# Mutating a nanobody against a bacterial DUF4258 domain-containing protein

Target sequence: MFDINKLNSDLWLALDNNKDFFKQELYRELCEEHILYGIQVKELARREDRDDVLFLLLDSSNRYAVVHLTWTGKEEKNSYFPATRLYSNFTDVINANNY

Starting nanobody: QVQLQESGGGLVAAGGSLRLSCAASGNIKSPFLMGWYRQAPGKERELVASINYGGYTYYADSVKGRFTISRDNAKNTVYLAMASLKPEDTAVYYCAALVVEPGSVVIGSAGSFNYWGQGTQVTVSS

Computed backbone of the complex, before any changes:
């Protein structure tokens, strides 16, 4: 389960998960072929040094995504973008992203 | 350790229908994404349809309106209902799955599937 206190506070800043600023940018960037297309998310935290955002997937799977947003404000033509890393649980997010 | 087994291929007359099935087995969480690729002789493998864990679907333009993908998350099974089949649909159809395993990272894009079936032949006679 997400706990901001388990993330390195030198790298990660908690987001107000009742806001939609980062998730709306994600939705603008997703093309139909992207693996996150059509999935509702909750923004949890961001990392300034890499322009990465941590999302919870709201599909009842308890999965997480770390997404490198492009900030183009529009649908990407290549489904590789925005680059997305999927994790099966929060422990895996911590292990890969606290450095 | 994840295995995908396709079934339901065969020979059918043009205009006919087939239903493909693919079951994912192994000690796994339900796949995040399941889908179907096809490869006709002399052609590159192409994504036909996919469906994510939440039920959102993608279809190639060549099959929209004729093919329907669905899944049963409890059975880890994906289906492809193919209607109004054309000779151009003749190909080997491959089931694919994206499984997000503990301790692994999966980079999300088209072609992120990490498990593949052996394929099932679909032949549409004119």
């Amino acid at each position: 389960m997400f706990d901001i206190n388990k993330l390195n506070s030198d790298l990660w800043l908690a987001l107000d998960n009742n806001k939609d600023f980062f998730k709306q940018e994600l939705y603008r960037e997703l093309c139909e072929e992207h693996i996150l297309y059509g999935i509702q998310v909750k923004e949890l935290a961001r990392r300034e040094d890499r322009d990465d955002v941590l999302f919870l997937l709201l599909d009842s799977s308890n999965r997480y995504a770390v997404v490198h947003l492009t900030w183009t404000g529009k649908e990407e033509k290549n489904s590789y973008f925005p680059a997305t890393r999927l994790y099966s649980n929060f422990t895996d997010v911590i292990n890969a992203n606290n450095y | 350790q994840v295995q995908l087994q396709e079934s339901g291929g065969g020979l059918v007359a043009a205009g006919g229908s087939l239903r493909l099935s693919c079951a994912a087995s192994g000690n796994i969480k339900s796949p995040f994404l399941m889908g179907w690729y096809r490869q006709a002789p002399g052609k590159e493998r192409e994504l036909v349809a996919s469906i994510n864990y939440g039920g959102y679907t993608y279809y190639a333009d060549s099959v929209k309106g004729r093919f329907t993908i669905s899944r049963d998350n409890a059975k880890n099974t994906v289906y492809l209902a193919m209607a109004s089949l054309k000779p151009e649909d003749t190909a080997v159809y491959y089931c694919a799955a994206l499984v997000v395993e503990p301790g692994s990272v999966v980079i999300g894009s088209a072609g992120s599937f990490n498990y593949w079936g052996q394929g099932t032949q679909v032949t549409v006679s004119s």

The site combines target strands (Leu57, Arg63, Thr84 to Tyr87), loop residues including Glu32 to Ile35, Tyr37 to Ile39 and Asp59, and helical Asp92. The binder's Phe32, in CDR1, rests against target Ile35, Ile39, Leu57, Arg63 and Leu86. CDR2 meets the loops, while CDR3 pairs with a strand.

Numbering is sequential along each chain, not by antibody convention, and residues are the binder's unless marked as the target's. All structures and binding effects here come from computation, not experiment.

## Round 1

Q: Tyr56 lies against target Tyr37 and Gly38, Ile107 meets target Tyr80, and Ser112 grazes target Ile35. True or false: p.Tyr56Phe + p.Ile107Gln + p.Ser112Leu would cost predicted binding.

A: True, much is lost, and no reliable pose emerges. Removing a hydroxyl, making a hydrophobic contact polar or adding bulk could each be responsible.

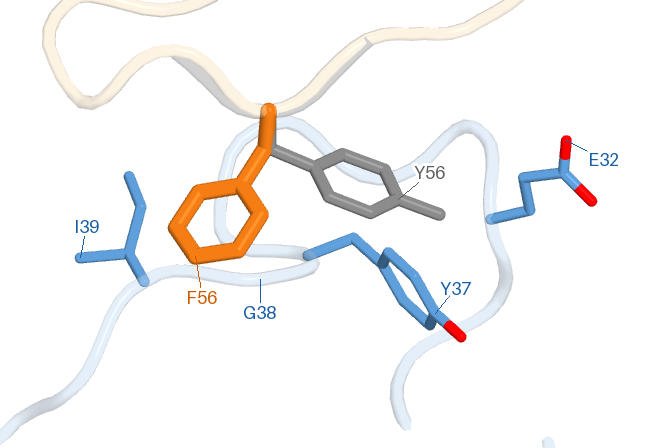
The p.Tyr56Phe mutation overlaid on the baseline pose, with the old side chain gray, the new one orange, and target Glu32, Tyr37, Gly38 and Ile39 blue. Dashes in these pictures mark polar contacts in a single prediction; the description keeps to bonds found in a majority of the models.

## Round 2

Q: Ser104, in CDR3, only brushes target Leu86. Should p.Ser104Gly be avoided?

A: Yes, predicted binding drops sharply, and the binder's placement becomes uncertain. So faint a contact explains little; glycine may make the loop too flexible.

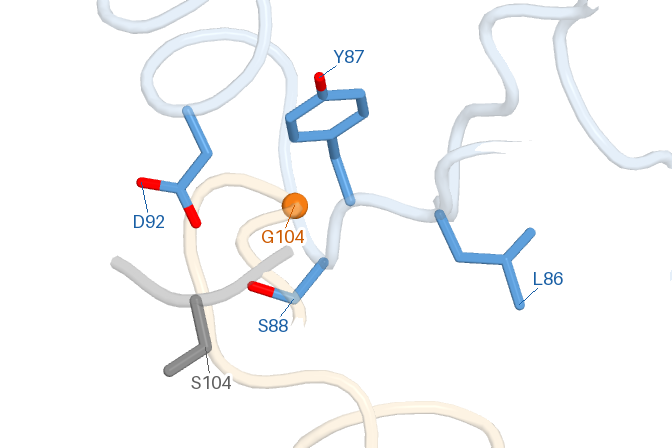
The p.Ser104Gly mutation overlaid on the baseline pose, near target Leu86, Tyr87, Ser88 and Asp92.

## Round 3

Q: Pro102 skims target Ser88, Asn89 and Asp92, Val105 rests on target Arg85 and Tyr87, and Val106 pairs backbones with target Leu86. Is p.Pro102Glu + p.Val105Glu + p.Val106Ser a predicted improvement over the baseline, the best design so far?

A: No, it is a large step backward, with no dependable pose. Losing a rigid proline and two strand-favoring valines may unsettle CDR3, though their effects are not separated here.

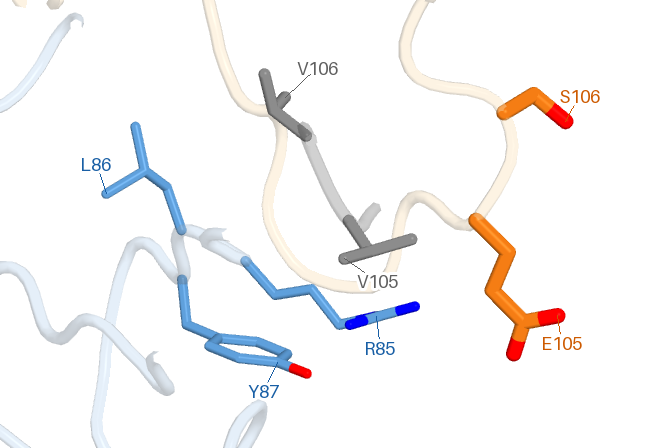
The p.Val105Glu + p.Val106Ser mutations overlaid on the baseline pose, beside target Arg85, Leu86 and Tyr87.

## Round 4

Q: Pro31, in CDR1, lightly touches target Arg63. True or false: p.Pro31Tyr would outperform the baseline in modelled binding.

A: False, it would badly underperform, and its contacts are uncertain. Proline may shape the loop that presents neighboring Phe32.

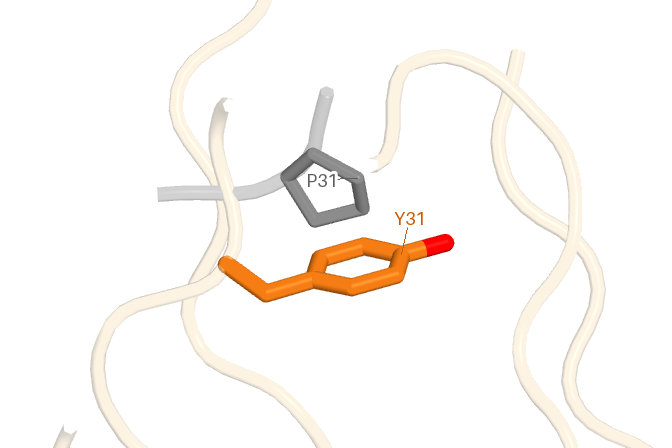
The p.Pro31Tyr mutation, with no target residue near enough to draw.

## Round 5

Q: The backbone of Gly103, in CDR3, hydrogen-bonds to target Asp92. True or false: p.Gly103Ser would sacrifice some predicted binding.

A: True, a great deal, leaving no trustworthy pose. Reaching the aspartate may require a backbone bend that glycine adopts most easily.

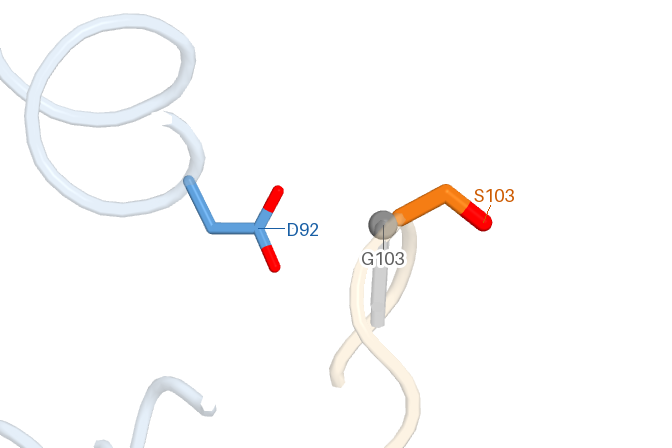
The p.Gly103Ser mutation overlaid on the baseline pose, beside target Asp92.

## Round 6

Q: Val106 shares a backbone hydrogen bond with target Leu86. Should p.Val106Thr be avoided?

A: Yes, computed binding falls steeply, and the binder cannot be placed reliably. Threonine keeps valine's branched shape but trades a methyl for a hydroxyl, suggesting that nonpolar character matters here.

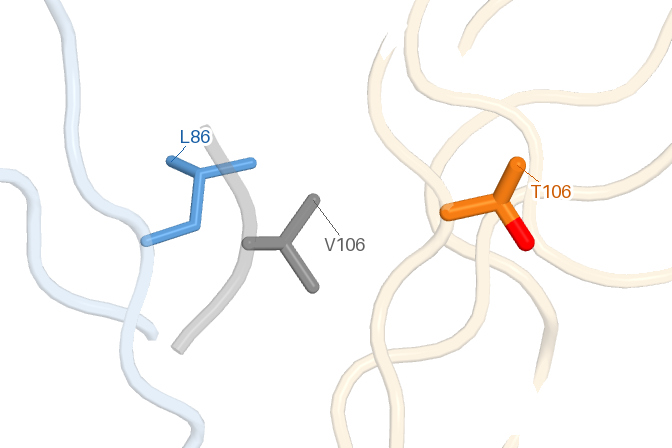
The p.Val106Thr mutation overlaid on the baseline pose, beside target Leu86.

## Round 7

Q: Val106 still pairs with target Leu86. Is p.Val106Ser alone an improvement in predicted binding?

A: No, it is a major setback, without a credible pose. Serine is also polar, which fits the threonine result, and this mutation could suffice to explain round 3.

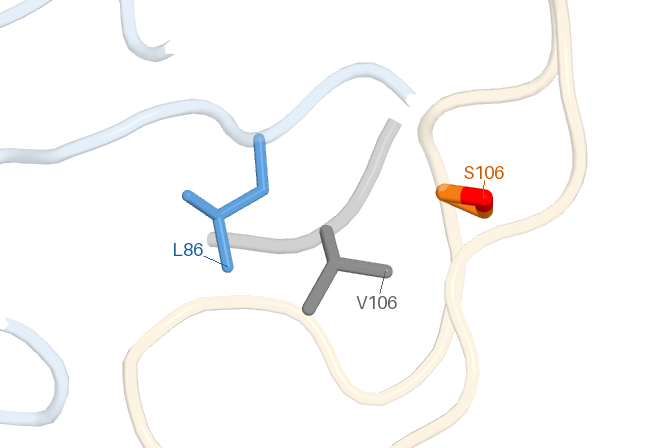
The p.Val106Ser mutation overlaid on the baseline pose, beside target Leu86.

## Round 8

Q: Asn52, in CDR2, hydrogen-bonds to the backbone of target Tyr37 and contacts target Ile39. True or false: p.Asn52Tyr would outperform the baseline.

A: True, it is predicted to bind better and becomes the baseline. Tyr52 gives up the old bond but lies against target Ile39 and Asp59, hydrogen-bonding to the latter. Its ring and far-reaching hydroxyl probably suit this part-greasy, part-acidic patch. Elsewhere, Lys29 settles against target Arg63, and Ala110 loses its backbone bond to target Ser79.

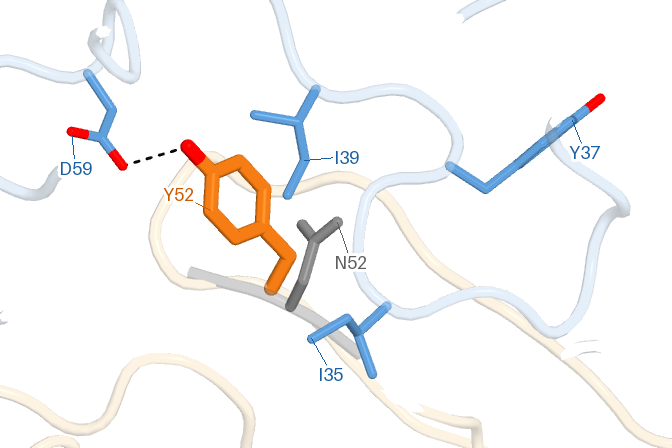
The p.Asn52Tyr mutation among target Ile35, Tyr37, Ile39 and Asp59.

## Round 9

Q: Ala110, in CDR3, now sits against target Glu33. True or false: p.Ala110Arg would cost predicted binding.

A: False; the binder is expected to gain, and the mutation is kept. Arg110 retains that contact and hydrogen-bonds to the backbones of target Glu32 and His34, although Ser109 leaves target Tyr80. A long, positive hydrogen-bond donor plausibly suits this acidic loop.

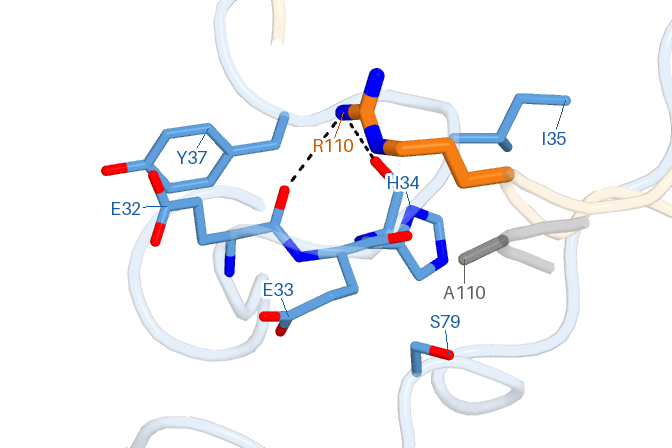
The p.Ala110Arg mutation near target Glu32, Glu33, His34 and Ile35.

## Round 10

Q: Gly108, in CDR3, pairs backbones with target Thr84. Should p.Gly108Arg be avoided?

A: Yes, modelled binding plunges, and no convincing pose remains. Where the backbones approach so closely, arginine may have no room.

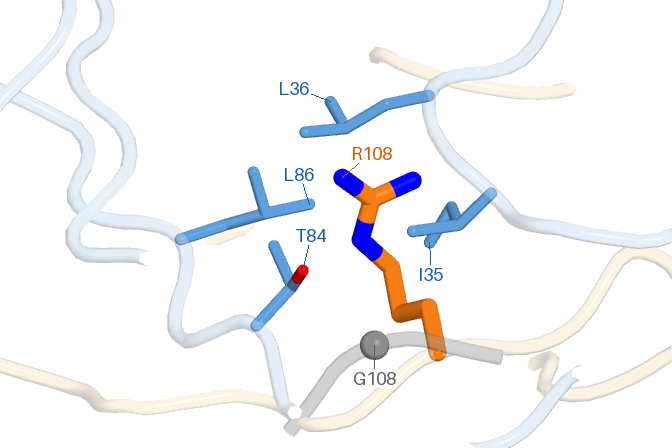
The p.Gly108Arg mutation overlaid on the baseline pose, near target Ile35, Leu36, Thr84 and Leu86.

## Round 11

Q: Lys29, in CDR1, now only grazes target Ser61, Arg63 and Ser88. Is p.Lys29Glu an improvement over the baseline?

A: No, it is a step backward in predicted binding. Glu29 forms a salt bridge with target Arg63, which looks favorable, so the contacts do not explain the loss.

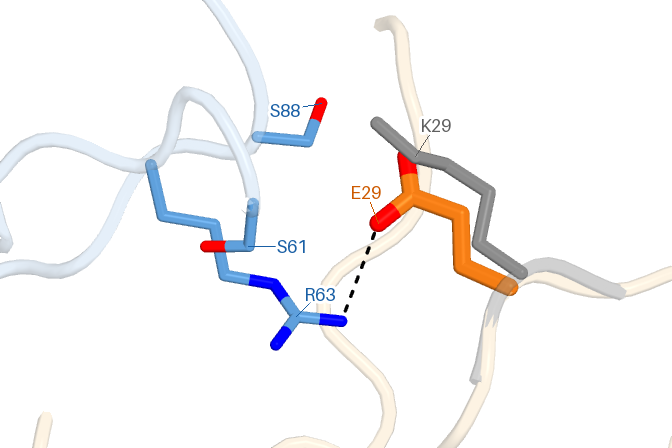
The p.Lys29Glu mutation near target Ser61, Arg63 and Ser88.

## Round 12

Q: Tyr52 contacts target Ile39 and Asp59, hydrogen-bonding to the latter. True or false: p.Tyr52Leu would outperform the baseline in computed binding.

A: False, it would fall far short. Leu52 keeps only target Ile39, while Leu98 gains contact with target Ile35. Hydrophobic contact apparently cannot replace tyrosine's reach to the aspartate.

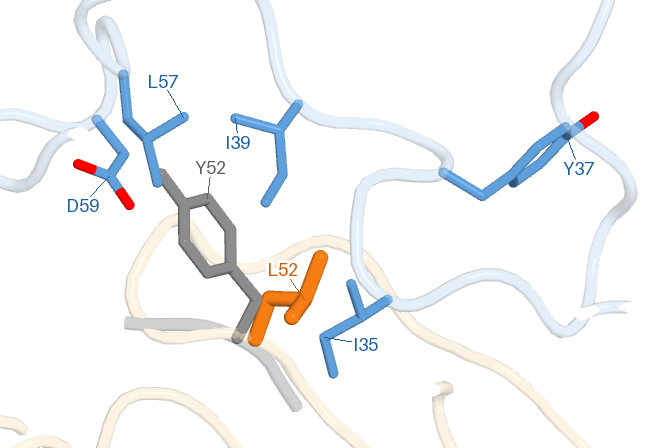
The p.Tyr52Leu mutation among target Ile35, Tyr37, Ile39, Leu57 and Asp59.

## Round 13

Q: In CDR3, Val100 rests on target Leu86, Tyr87 and Ser88, and Val105 on target Arg85 and Tyr87. Ile107 just brushes target Tyr80, Thr84 and Arg85. True or false: p.Val100Leu + p.Val105Thr + p.Ile107Val would cost predicted binding.

A: False; predicted binding improves, and all three join the baseline. Leu100 contacts target Arg63 and Leu86, and its backbone bonds to target Ser88. Thr105 takes over from Val106 in pairing with target Leu86. Val107 pairs with target Thr84 and nestles against target Ile35 and Leu86, while Gly108 pairs with target Ile35. Ser104 and Val106 meet target Tyr87 and Arg85, respectively.

The strand pairing appears to slip by one residue, perhaps seating CDR3 better on the hydrophobic patch. No single mutation can take the credit.

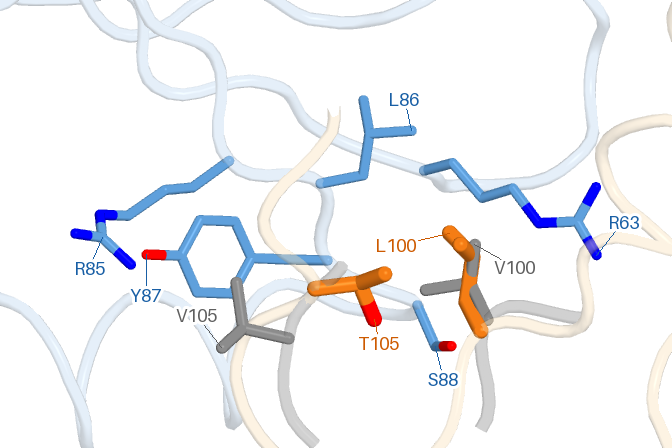
The p.Val100Leu + p.Val105Thr mutations beside target Arg63 and Arg85 to Ser88.

## Round 14

Q: Lys29 now hydrogen-bonds to the backbones of target Ser61 and Ser88 and lies against the like-charged target Arg63. Should p.Lys29Glu be avoided here?

A: Not necessarily; it is about neutral in the prediction, and the baseline stands. Glu29 forms a salt bridge with target Arg63 and a hydrogen bond with target Ser88. Lost backbone bonds, from Leu100 to target Ser88 and Gly103 to target Asp92, may offset these.

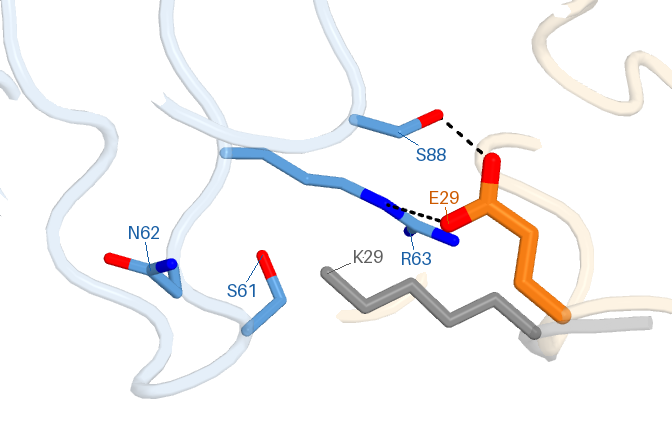
The p.Lys29Glu mutation near target Ser61, Asn62, Arg63 and Ser88.

## Round 15

Q: Tyr52 still spans target Ile39 and Asp59. Is p.Tyr52Leu an improvement over the present baseline?

A: No, predicted binding is far weaker. Leu52 again holds only target Ile39. Arg110 adds contacts with target Glu33, Ile35 and Tyr37, which seemingly cannot repay the loss of the aspartate.

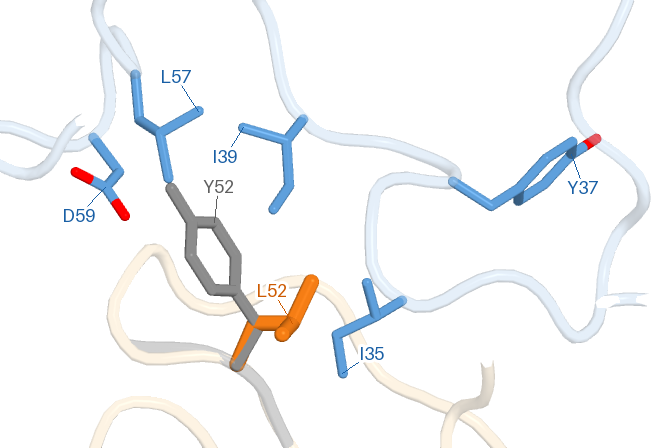
The p.Tyr52Leu mutation beside target Ile35, Tyr37, Ile39, Leu57 and Asp59.

## Round 16

Q: Tyr53, in CDR2, leans on target Asp59 and Ser61. True or false: p.Tyr53Gly would outperform the baseline in modelled binding.

A: False, it would trail by a wide margin, with its pose in doubt. Glycine removes the ring covering this target loop and may also loosen CDR2.

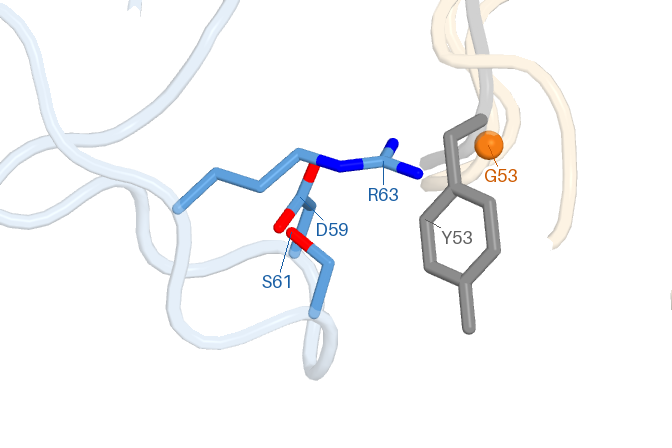
The p.Tyr53Gly mutation near target Asp59, Ser61 and Arg63.

## Round 17

Q: Tyr53 covers target Asp59 and Ser61, while Leu98 and Pro102 graze target Ile35 and Asp92, respectively. True or false: p.Tyr53Gly + p.Leu98Ile + p.Pro102Val would cost predicted binding.

A: True, the loss is large, and no pose is reliable. Removing Tyr53 could account for it, given round 16, so the other two mutations cannot be judged.

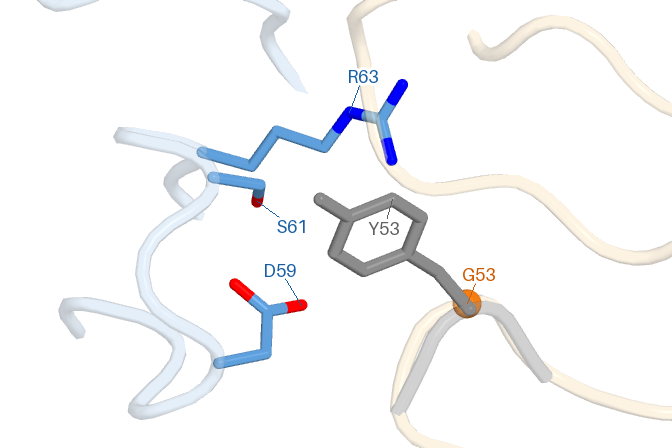
The p.Tyr53Gly mutation overlaid on the baseline pose, near target Asp59, Ser61 and Arg63.

## Round 18

Q: Gly103 bonds through its backbone to target Asp92. Should p.Gly103Met be avoided?

A: Yes, expected binding drops heavily. Met103 trades that bond for contact with target Asn95. Thr105 unpairs from target Leu86, and Ser104 and Val106 lose packing, although Thr105, Val107 and Arg110 gain some. As with serine, a side chain here probably distorts the loop.

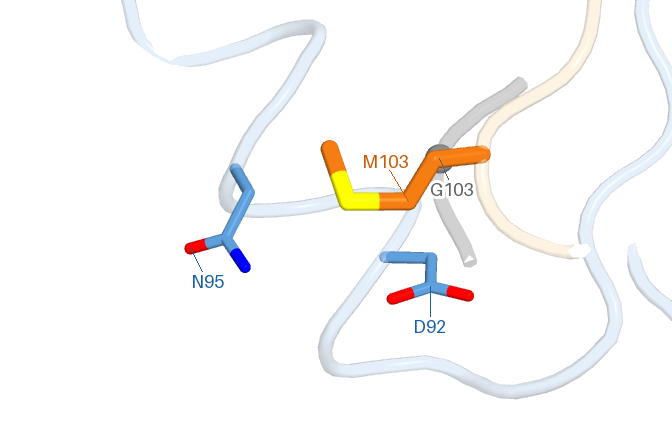
The p.Gly103Met mutation beside target Asp92 and Asn95.

## Round 19

Q: Lys29 bonds to the backbones of target Ser61 and Ser88, close to target Arg63. Is p.Lys29Ser an improvement in predicted binding?

A: No, it is roughly on par, and lysine stays. Ser29 merely skims target Arg63, and Leu100 loses its bond to target Ser88. Relief from charge repulsion may balance the lost bonds.

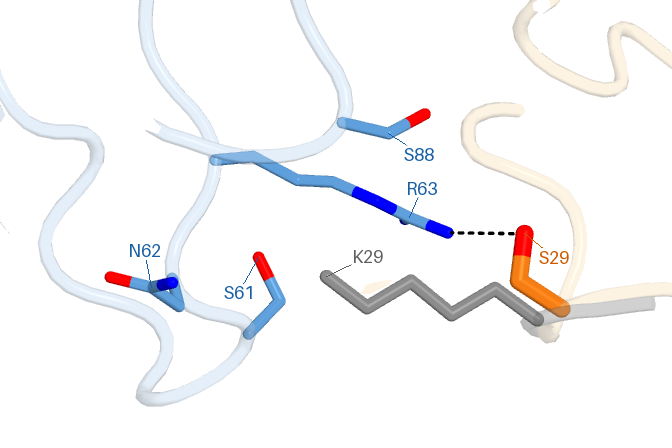
The p.Lys29Ser mutation near target Ser61, Asn62, Arg63 and Ser88.

## The final design

The best design comes from round 13 and carries p.Asn52Tyr + p.Val100Leu + p.Val105Thr + p.Ile107Val + p.Ala110Arg. It has a confidently modelled interface and is predicted to bind far better than the start.

Final sequence: QVQLQESGGGLVAAGGSLRLSCAASGNIKSPFLMGWYRQAPGKERELVASIYYGGYTYYADSVKGRFTISRDNAKNTVYLAMASLKPEDTAVYYCAALVLEPGSTVVGSRGSFNYWGQGTQVTVSS

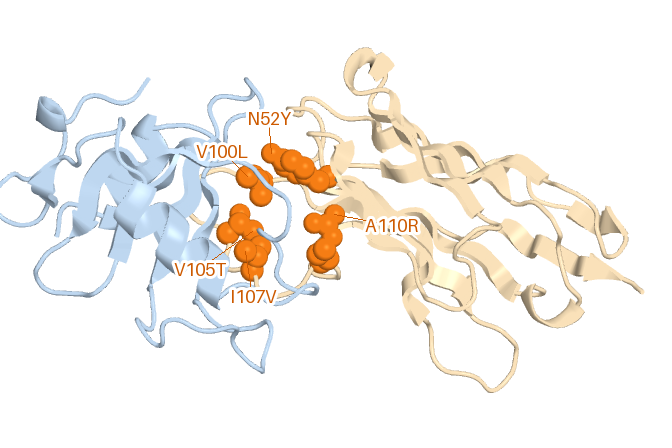
The whole final complex, target pale blue and binder pale orange, with side chains that differ from the start as orange spheres.

## What this target wants

The predictions favor aromatic residues in CDR2: Tyr52 to bridge target Ile39 and Asp59, and Tyr53 to cover target Asp59 and Ser61. Phe32 occupies the hydrophobic center and Tyr56 its edge, though neither is tested alone. Position 29 is more forgiving, accepting lysine, glutamate or serine in the final setting.

In CDR3, they favor backbone pairing with target Thr84, Leu86 and Ile35, supported by Leu100, Thr105 and Val107 as a set, with glycine at 103 and 108. Arginine is preferred to alanine at 110, beside the acidic loop, although its final contact is a backbone bond with target Glu33.

They disfavor leucine at 52, glycine at 53 and added side chains at 103. Polar residues at 106, arginine at 108, glycine at 104 and tyrosine at 31 also fare badly, though all are tested only before the strand pairing shifts. The last two replace residues that hardly meet the target, suggesting that loop shape needs preserving along with the contacts.